User: The target is UPF0102 protein COT97_00135, from Candidatus Falkowbacteria.

Target sequence: MSNIKKKIGNWGEENAARFLINRGYAIVQKNYHSRYGEIDIICTKDDELIFVEVKTRRQGGLGSGEESVDYKKRQKIRLTIEDYLQKHETKGFPQFDVIVIELNGVKQKINHYRSVEI

Starting binder: DDEDEDDEDDDDDEELLFLLVIELIGIITYEGGEGIEELFEDFLEDLKEVVGEDKAERIISSLKRLYKEDRKELKKVAEIVIDILLDLAEKLQ

Predicted starting complex, target first:
């Protein structure tokens, strides 16, 4: 059921956005779509333009957060970032971050991986 | 006839249980003013798929009462339900 995965993703994106706002980031846009792929969150801080991928999982689930973005996914993300930059005047260099939200019962652990290579 | 969507039935059940955990966490951590009713409605609709309408409505009624009357007890009850949902998710694997 694709609706279930969408609900999980939406919850994760809202939590990540709150996490970023609380740390001084300004949200520019959520759920940016291009013909190549999607970006979960676009935000700014300290003259940086930051593109964020959000992952939500149980603690101890499969995979790691930051380095688990495979080659095909990275290519789609890069093209989508380039699509955004073509359509908007921006200052500074683009930066790609990953936020991983892990759940252990009622506790959340949010890991923010900055400047992930793509 | 081997459709790739059919291979996801077990994954859908596990993901539904994980979604229920997420929704319940959302309810017990909600700090906004208005919208808690929408969170309860979302949880109710998804919970019905696991335990059936009668049980889901009884659970939601109890949680709504605790939300109004005793948020500390709500959190304790929610932790129990989360443990049950996670145990069910493990048994599917």
């Amino acid at each position: 059921m694709s609706n279930i995965k969408k609900k999980i993703g939406n919850w994760g994106e809202e939590n990540a956005a709150r996490f970023l706002i609380n740390r001084g980031y300004a949200i520019v846009q959520k759920n940016y779509h291009s013909r190549y792929g999607e970006i979960d969150i676009i935000c700014t801080k300290d003259d940086e333009l930051i593109f964020v991928e959000v992952k939500t999982r149980r603690q101890g689930g499969l995979g790691s957060g930051e380095e688990s973005v495979d080659y095909k996914k990275r290519q789609k993300i890069r093209l989508t970032i380039e699509d955004y930059l073509q359509k908007h005047e921006t200052k500074g260099f683009p930066q790609f971050d990953v936020i991983v939200i892990e759940l252990n019962g009622v506790k959340q652990k949010i890991n923010h991986y900055r400047s992930v290579e793509i | 006839d081997d459709e790739d969507e059919d291979d996801e039935d077990d994954d859908d059940d596990e993901e539904l249980l994980f979604l229920l955990v997420i929704e319940l966490i959302g309810i017990i951590t909600y700090e906004g003013g208005e919208g808690i009713e929408e969170l309860f409605e979302d949880f109710l609709e998804d919970l019905k798929e696991v335990v059936g309408e009668d049980k889901a409505e009884r659970i939601i009624s109890s949680l709504k009462r605790l939300y109004k009357e005793d948020r500390k007890e709500l959190k304790k009850v929610a932790e129990i339900v989360i443990d049950i949902l996670l145990d069910l998710a493990e048994k599917l694997q």

Model: All structures here are computed rather than measured, as is every verdict on whether a substitution strengthens, weakens or maintains binding.

User: The first step puts aspartate in place of the binder's Glu79, which rests against target Val106. What happens?

Model: The variant is expected to be a weaker binder, and it has no reliable docked position. The charge is unchanged, so the shorter reach may matter, but the contacts don't settle that.

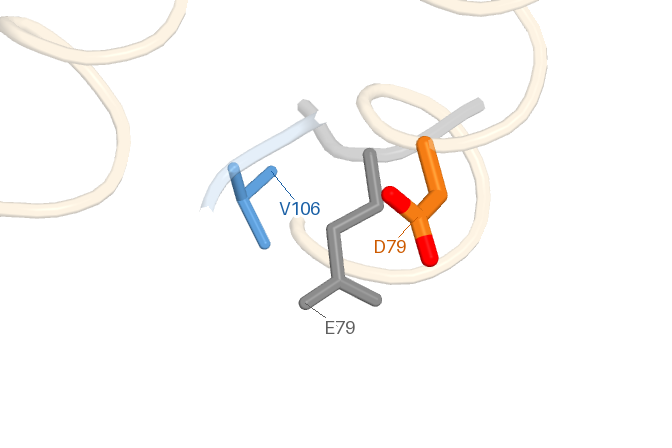
Aspartate in place of Glu79 near Val106, with the old side chain gray, the new one orange and target residues blue. The close-ups each come from a single predicted structure, whose polar contacts are dashed; some don't hold up in repeat predictions, and the text doesn't count them.

User: What about isoleucine in place of Leu19 and glutamine in place of Ile28? Leu19 lies against target Ile4, Lys7 and Ile8, while Ile28 grazes Val106.

Model: That is a large predicted loss, with no dependable model of the complex. Isoleucine branches close to the backbone and may fit poorly where leucine sat, though either substitution could be responsible.

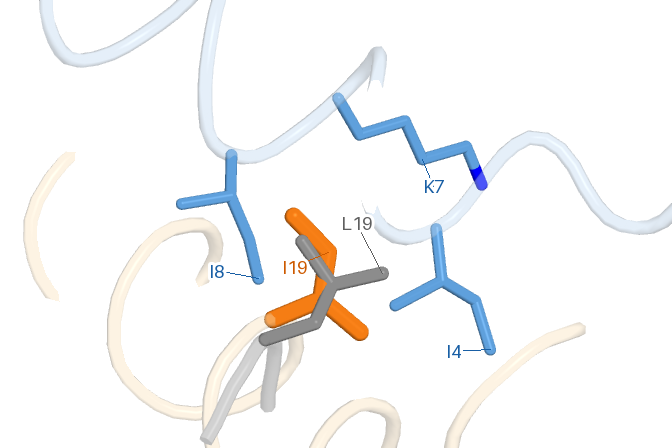
Isoleucine in place of Leu19, with target Ile4, Lys7 and Ile8.

User: And alanine in place of Ile22, which contacts target Ile8, Trp11 and Leu103?

Model: The calculation favors it, and it becomes the baseline. Ala22 sits against Trp11 and hydrogen-bonds to it through the binder's backbone. The smaller side chain probably lets the first helix settle against the tryptophan ring.

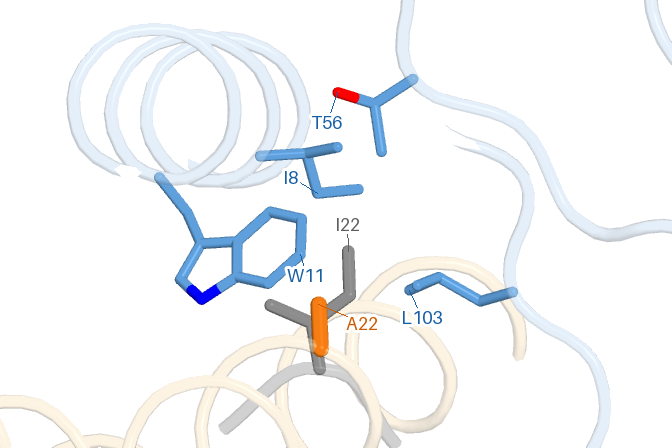
Alanine in place of Ile22, with target Ile8, Trp11, Thr56 and Leu103.

User: Next come glutamate in place of Asp12, which now just brushes target Ile4, and phenylalanine in place of Leu24, which has no consistent target contact.

Model: The pair is disfavored by the calculation. Glu12 still only brushes Ile4 and Phe24 gains no lasting partner, so the contacts leave this unexplained.

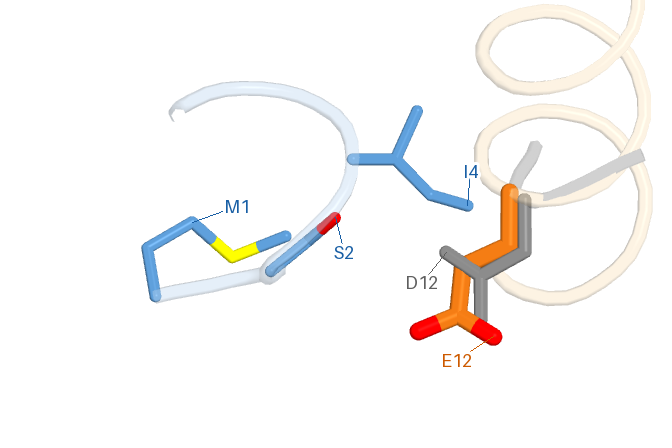
Glutamate in place of Asp12, with target Met1, Ser2 and Ile4.

User: Gly26 lightly touches target Trp11. How does serine in place of Gly26 fare?

Model: It brings a predicted loss, even though Ser26 hydrogen-bonds to Trp11. The added side chain may crowd the ring, or the bond may not repay the cost of taking a hydroxyl out of water.

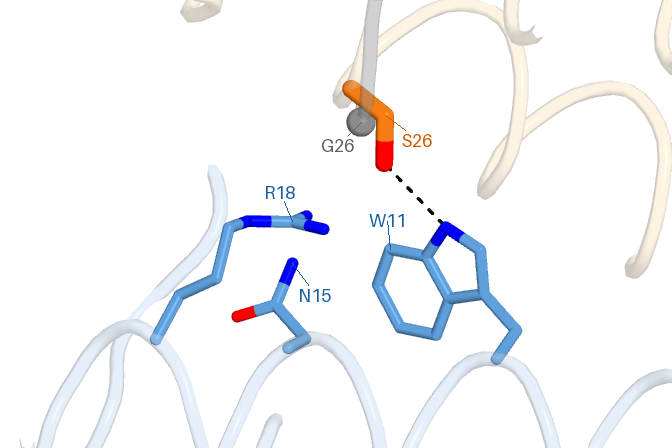
Serine in place of Gly26, with target Trp11, Asn15 and Arg18.

User: What about alanine in place of Leu19, the residue against target Ile4, Lys7 and Ile8?

Model: This is expected to be a much weaker binder, and its placement becomes uncertain. A methyl group probably leaves that largely hydrophobic surface uncovered. Together with the isoleucine variant, this suggests that both leucine's size and its shape matter.

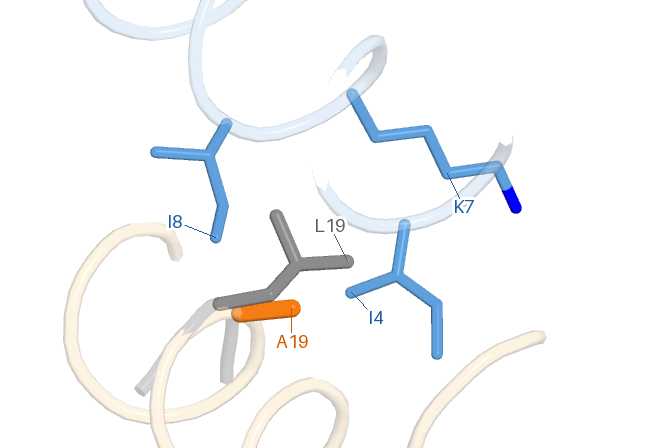
Alanine in place of Leu19, overlaid on the earlier design's pose, with target Ile4, Lys7 and Ile8.

User: And lysine in place of Glu23, which skims target Trp11?

Model: The calculation disfavors it. Lys23 makes only glancing contact with target Trp11 and Lys7, and bringing a positive charge near Lys7 is a plausible cost.

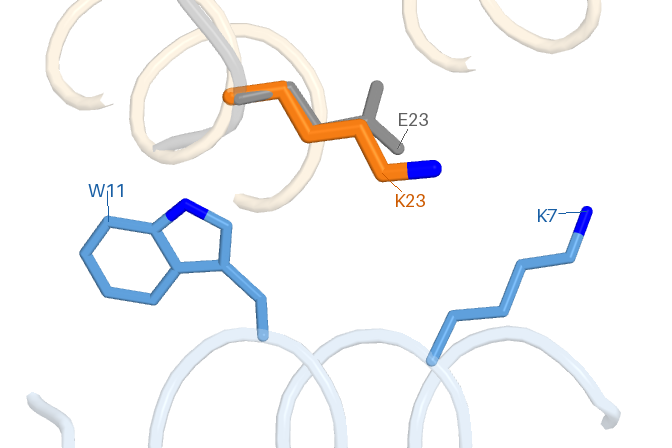
Lysine in place of Glu23, with target Lys7 and Trp11.

User: This step has glutamine in place of Glu15 and tryptophan in place of Ala78. Glu15 lies against target Ile4 and forms a salt bridge with Lys5, while Ala78 grazes Val106.

Model: The result is a predicted loss. Gln15 contacts Lys5 and Ile8 but, being neutral, cannot keep the salt bridge, and Trp78 finds no stable partner. The missing charge pair is a likely cause, though the tryptophan may contribute.

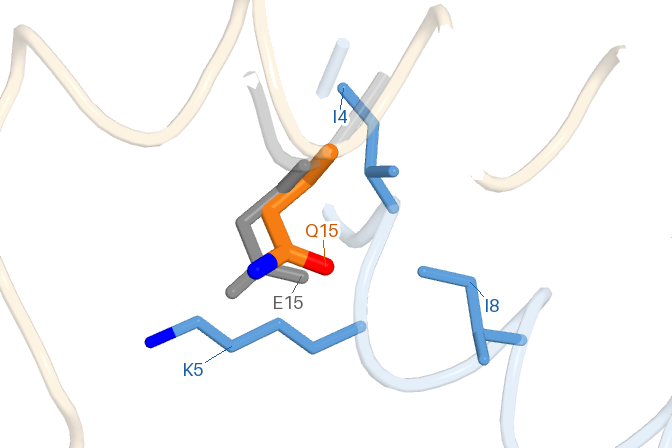
Glutamine in place of Glu15, with target Ile4, Lys5 and Ile8.

User: What does glycine in place of Ala22 do, given alanine's packing and backbone hydrogen bond with target Trp11?

Model: It is strongly disfavored by the calculation, which no longer places the binder reliably. Glycine removes the methyl group that meets the ring and makes a helix floppier. The position seems to need a small side chain, with glycine going too far.

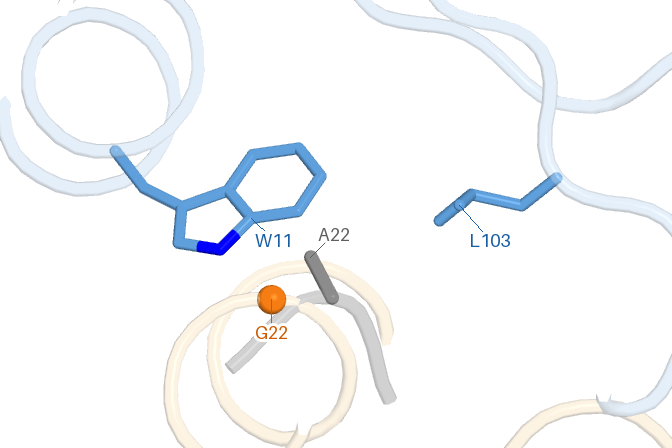
Glycine in place of Ala22, with target Trp11 and Leu103.

User: Suppose glycine in place of Ala22, at that same Trp11 contact, comes with threonine in place of Ile82, which rests on target Gly105 and Val106.

Model: Again the predicted loss is large and the docking uncertain. Glycine does that alone, so we learn only that the more polar threonine doesn't rescue it.

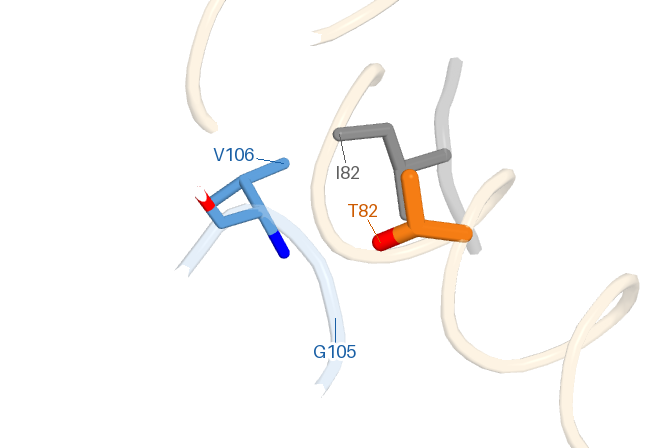
Threonine in place of Ile82, with target Gly105 and Val106.

User: How about alanine in place of Glu90, which has no regular partner on the target?

Model: Predicted binding is about the same, and the baseline stays. Ala90 has no partner either, which fits a position outside the interface in this design. Elsewhere, a backbone hydrogen bond appears between binder Glu14 and target Arg58, without evident benefit.

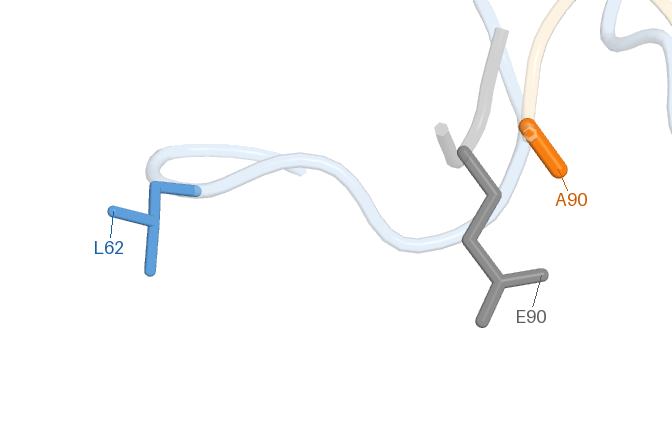
Alanine in place of Glu90, with target Leu62.

User: Now take methionine in place of Phe18 and arginine in place of Ile28. Phe18 nestles among target Ile8, Thr56, Arg57, Arg58 and Leu103, and Ile28 brushes Val106.

Model: That variant is expected to be a far weaker binder, with no trustworthy bound arrangement. Flexible methionine may not fill the space of a flat, rigid ring, but the arginine could share the blame.

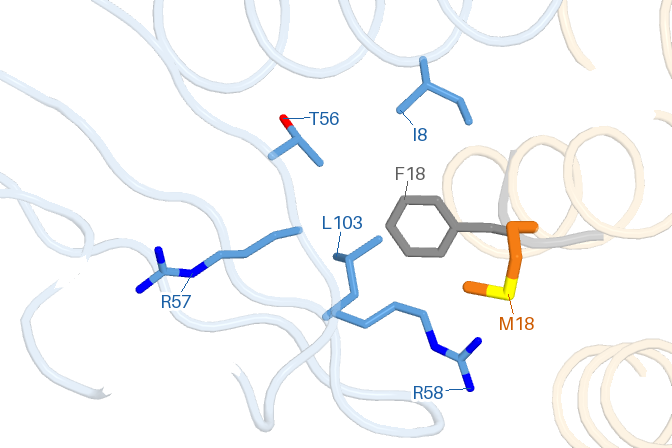
Methionine in place of Phe18, with target Ile8, Thr56, Arg57, Arg58 and Leu103.

User: What about alanine in place of Ser61, which makes no lasting target contact, and tryptophan in place of Leu86, which just reaches target Gly105?

Model: This is a large predicted gain, and both enter the baseline. Trp86 lies against target Arg58, Leu103 and Gly105 and hydrogen-bonds to the Gly105 backbone. Binder Glu90 gains a salt bridge with Arg58, while Ile82 gives up its packing against Gly105.

The broad ring, with its hydrogen-bond donor, seems to fill space that leucine left open. Ala61 stays out of the interface, so tryptophan is the likelier cause, although neither substitution is tested alone.

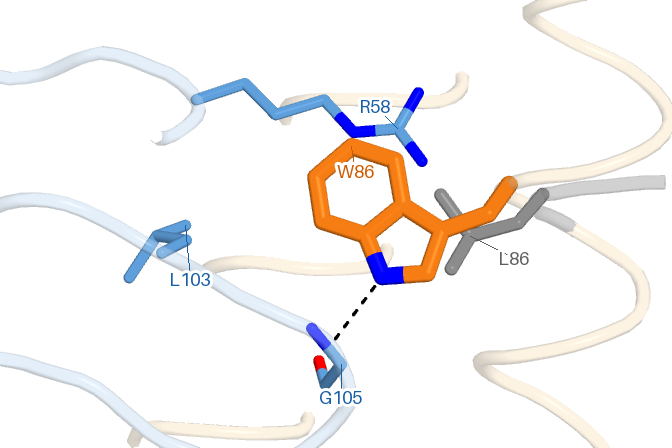
Tryptophan in place of Leu86, with target Arg58, Leu103 and Gly105.

User: Then comes valine in place of Asp7, a loop residue without a consistent target contact, plus aspartate in place of Phe18, which sits between target Ile8, Leu103 and the strand from Thr56 to Arg58.

Model: The calculation heavily disfavors the pair and finds no convincing complex. Despite the nearby arginines, a short, charged side chain probably cannot replace the ring's hydrophobic packing. The valine's share is unknown.

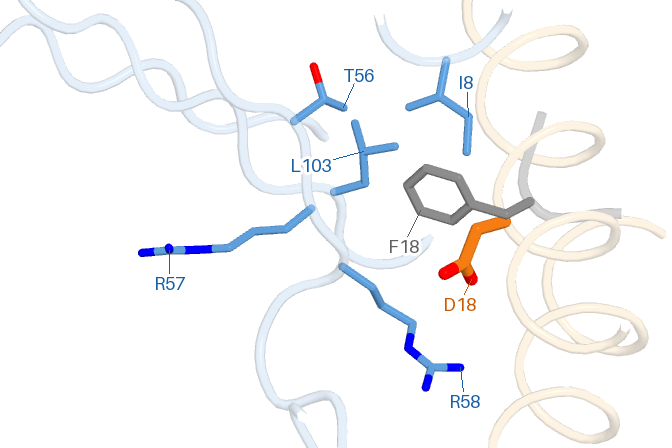
Aspartate in place of Phe18, with target Ile8, Thr56, Arg57, Arg58 and Leu103.

User: And phenylalanine in place of Ala22 with proline in place of Tyr30? Ala22 meets target Trp11, and Tyr30, in a loop, leans on target Arg18.

Model: A large loss is predicted, and the binding position is left in doubt. Phenylalanine is probably too bulky where alanine already outdoes isoleucine. Proline also removes the tyrosine ring and constrains the loop, so either could contribute.

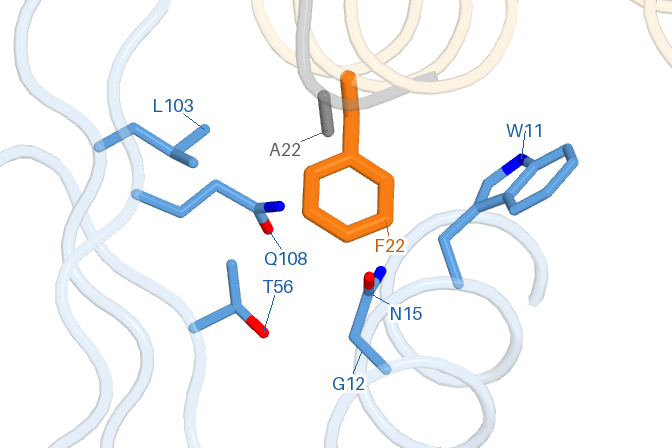
Phenylalanine in place of Ala22, with target Trp11, Gly12, Asn15, Thr56, Leu103 and Gln108.

User: What about glutamate in place of Lys75, which has no steady partner on the target, and aspartate in place of Glu90, now salt-bridged to target Arg58?

Model: This is expected to be a stronger binder, and both are carried into the baseline. Asp90 keeps the salt bridge, while Glu75 remains out of contact. The shorter acid may hold Arg58 with less lost flexibility, or the extra negative charge may suit this lysine- and arginine-rich face. The step cannot separate the two.

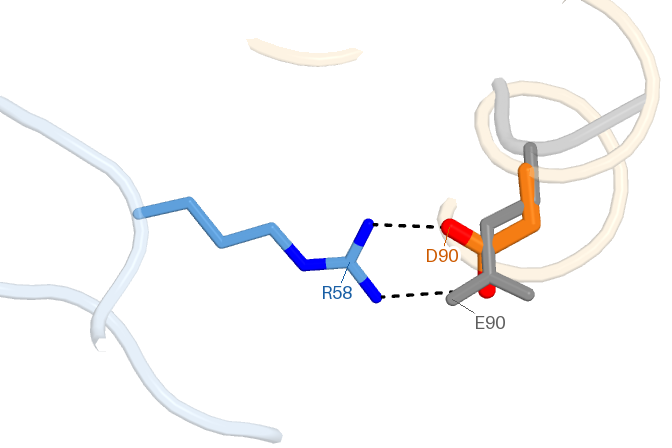
Aspartate in place of Glu90, with target Arg58.

User: Consider glutamate in place of Asp4, a loop residue with no regular target contact, and serine in place of Glu79, which rests against target Val106.

Model: The calculation is essentially indifferent, so neither is kept. Glu4 makes no lasting contact and Ser79 only grazes Val106. That packing looks dispensable in this baseline, so side-chain length alone is a doubtful explanation for the earlier aspartate result.

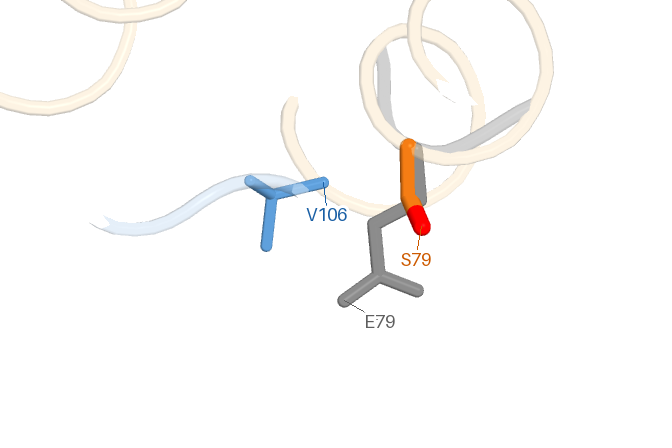
Serine in place of Glu79, with target Val106.

User: How about glutamate in place of both Asp11 and Asp12? Asp11 has no stable target partner, and Asp12 now lies against target Met1.

Model: Predicted binding is roughly unchanged, and the baseline stands. Glu12 still meets Met1 and Glu11 has no partner, so either acid seems to serve. This hints that Phe24 caused the earlier predicted loss alongside Glu12, though the baseline has changed since.

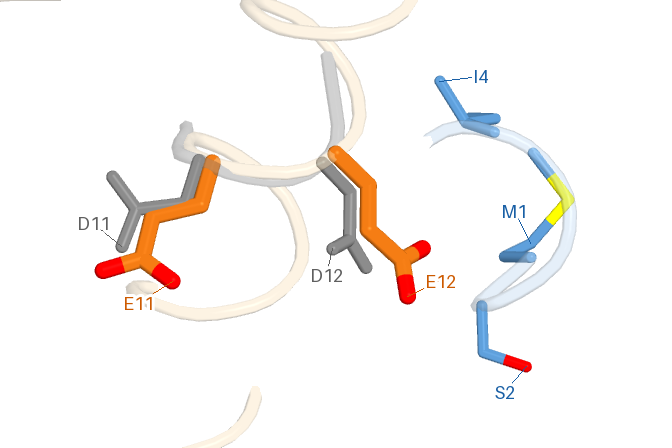
Glutamate in place of Asp11 and Asp12, with target Met1, Ser2 and Ile4.

User: Which design comes out best overall?

Model: The one carrying Ala22, Ala61, Glu75, Trp86 and Asp90. It is expected to be a much stronger binder than the start, and its interface is modelled with confidence.

Final binder: DDEDEDDEDDDDDEELLFLLVAELIGIITYEGGEGIEELFEDFLEDLKEVVGEDKAERIIASLKRLYKEDRKELEKVAEIVIDILWDLADKLQ

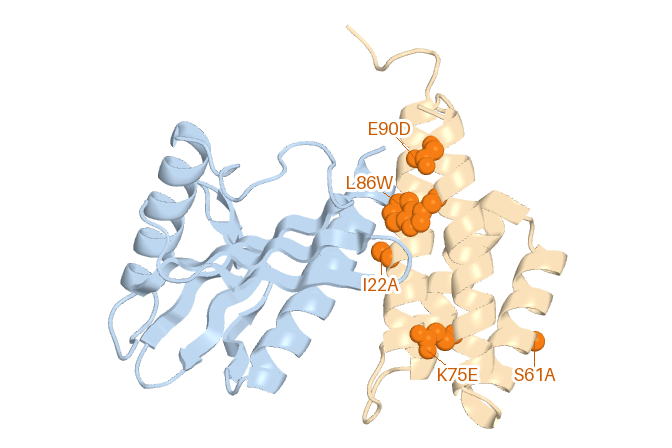
The whole final complex, with the target pale blue, the binder pale orange and side chains that differ from the start as orange spheres.

User: So what does this target want from a binder?

Model: The predictions favor a closely fitted, hydrophobic face on the binder's first helix. That means aromatic Phe18 between target Ile8, Leu103 and the Thr56 to Arg58 strand, Leu19 against Lys7 and Ile8, and small Ala22 against Trp11, with glycine kept at 26. Binder Ile25, never varied, covers target Leu103, Val106 and Gln108.

On the fourth helix, they favor the design with Trp86, a large ring that spans target Arg58, Leu103 and Gly105 and donates a backbone hydrogen bond, while Ile82 meets Val106. Acidic side chains complement the target's positive charges: binder Glu15 by Lys5, Asp90 by Arg58, and the untested Asp46 by Lys7.

They argue against shrinking Leu19, glycine at 22, serine at 26, lysine at 23 and aspartate at 79. Replacing Phe18, putting isoleucine at 19 or a ring at 22, and neutralizing Glu15 also look unfavorable, though that evidence comes from paired substitutions.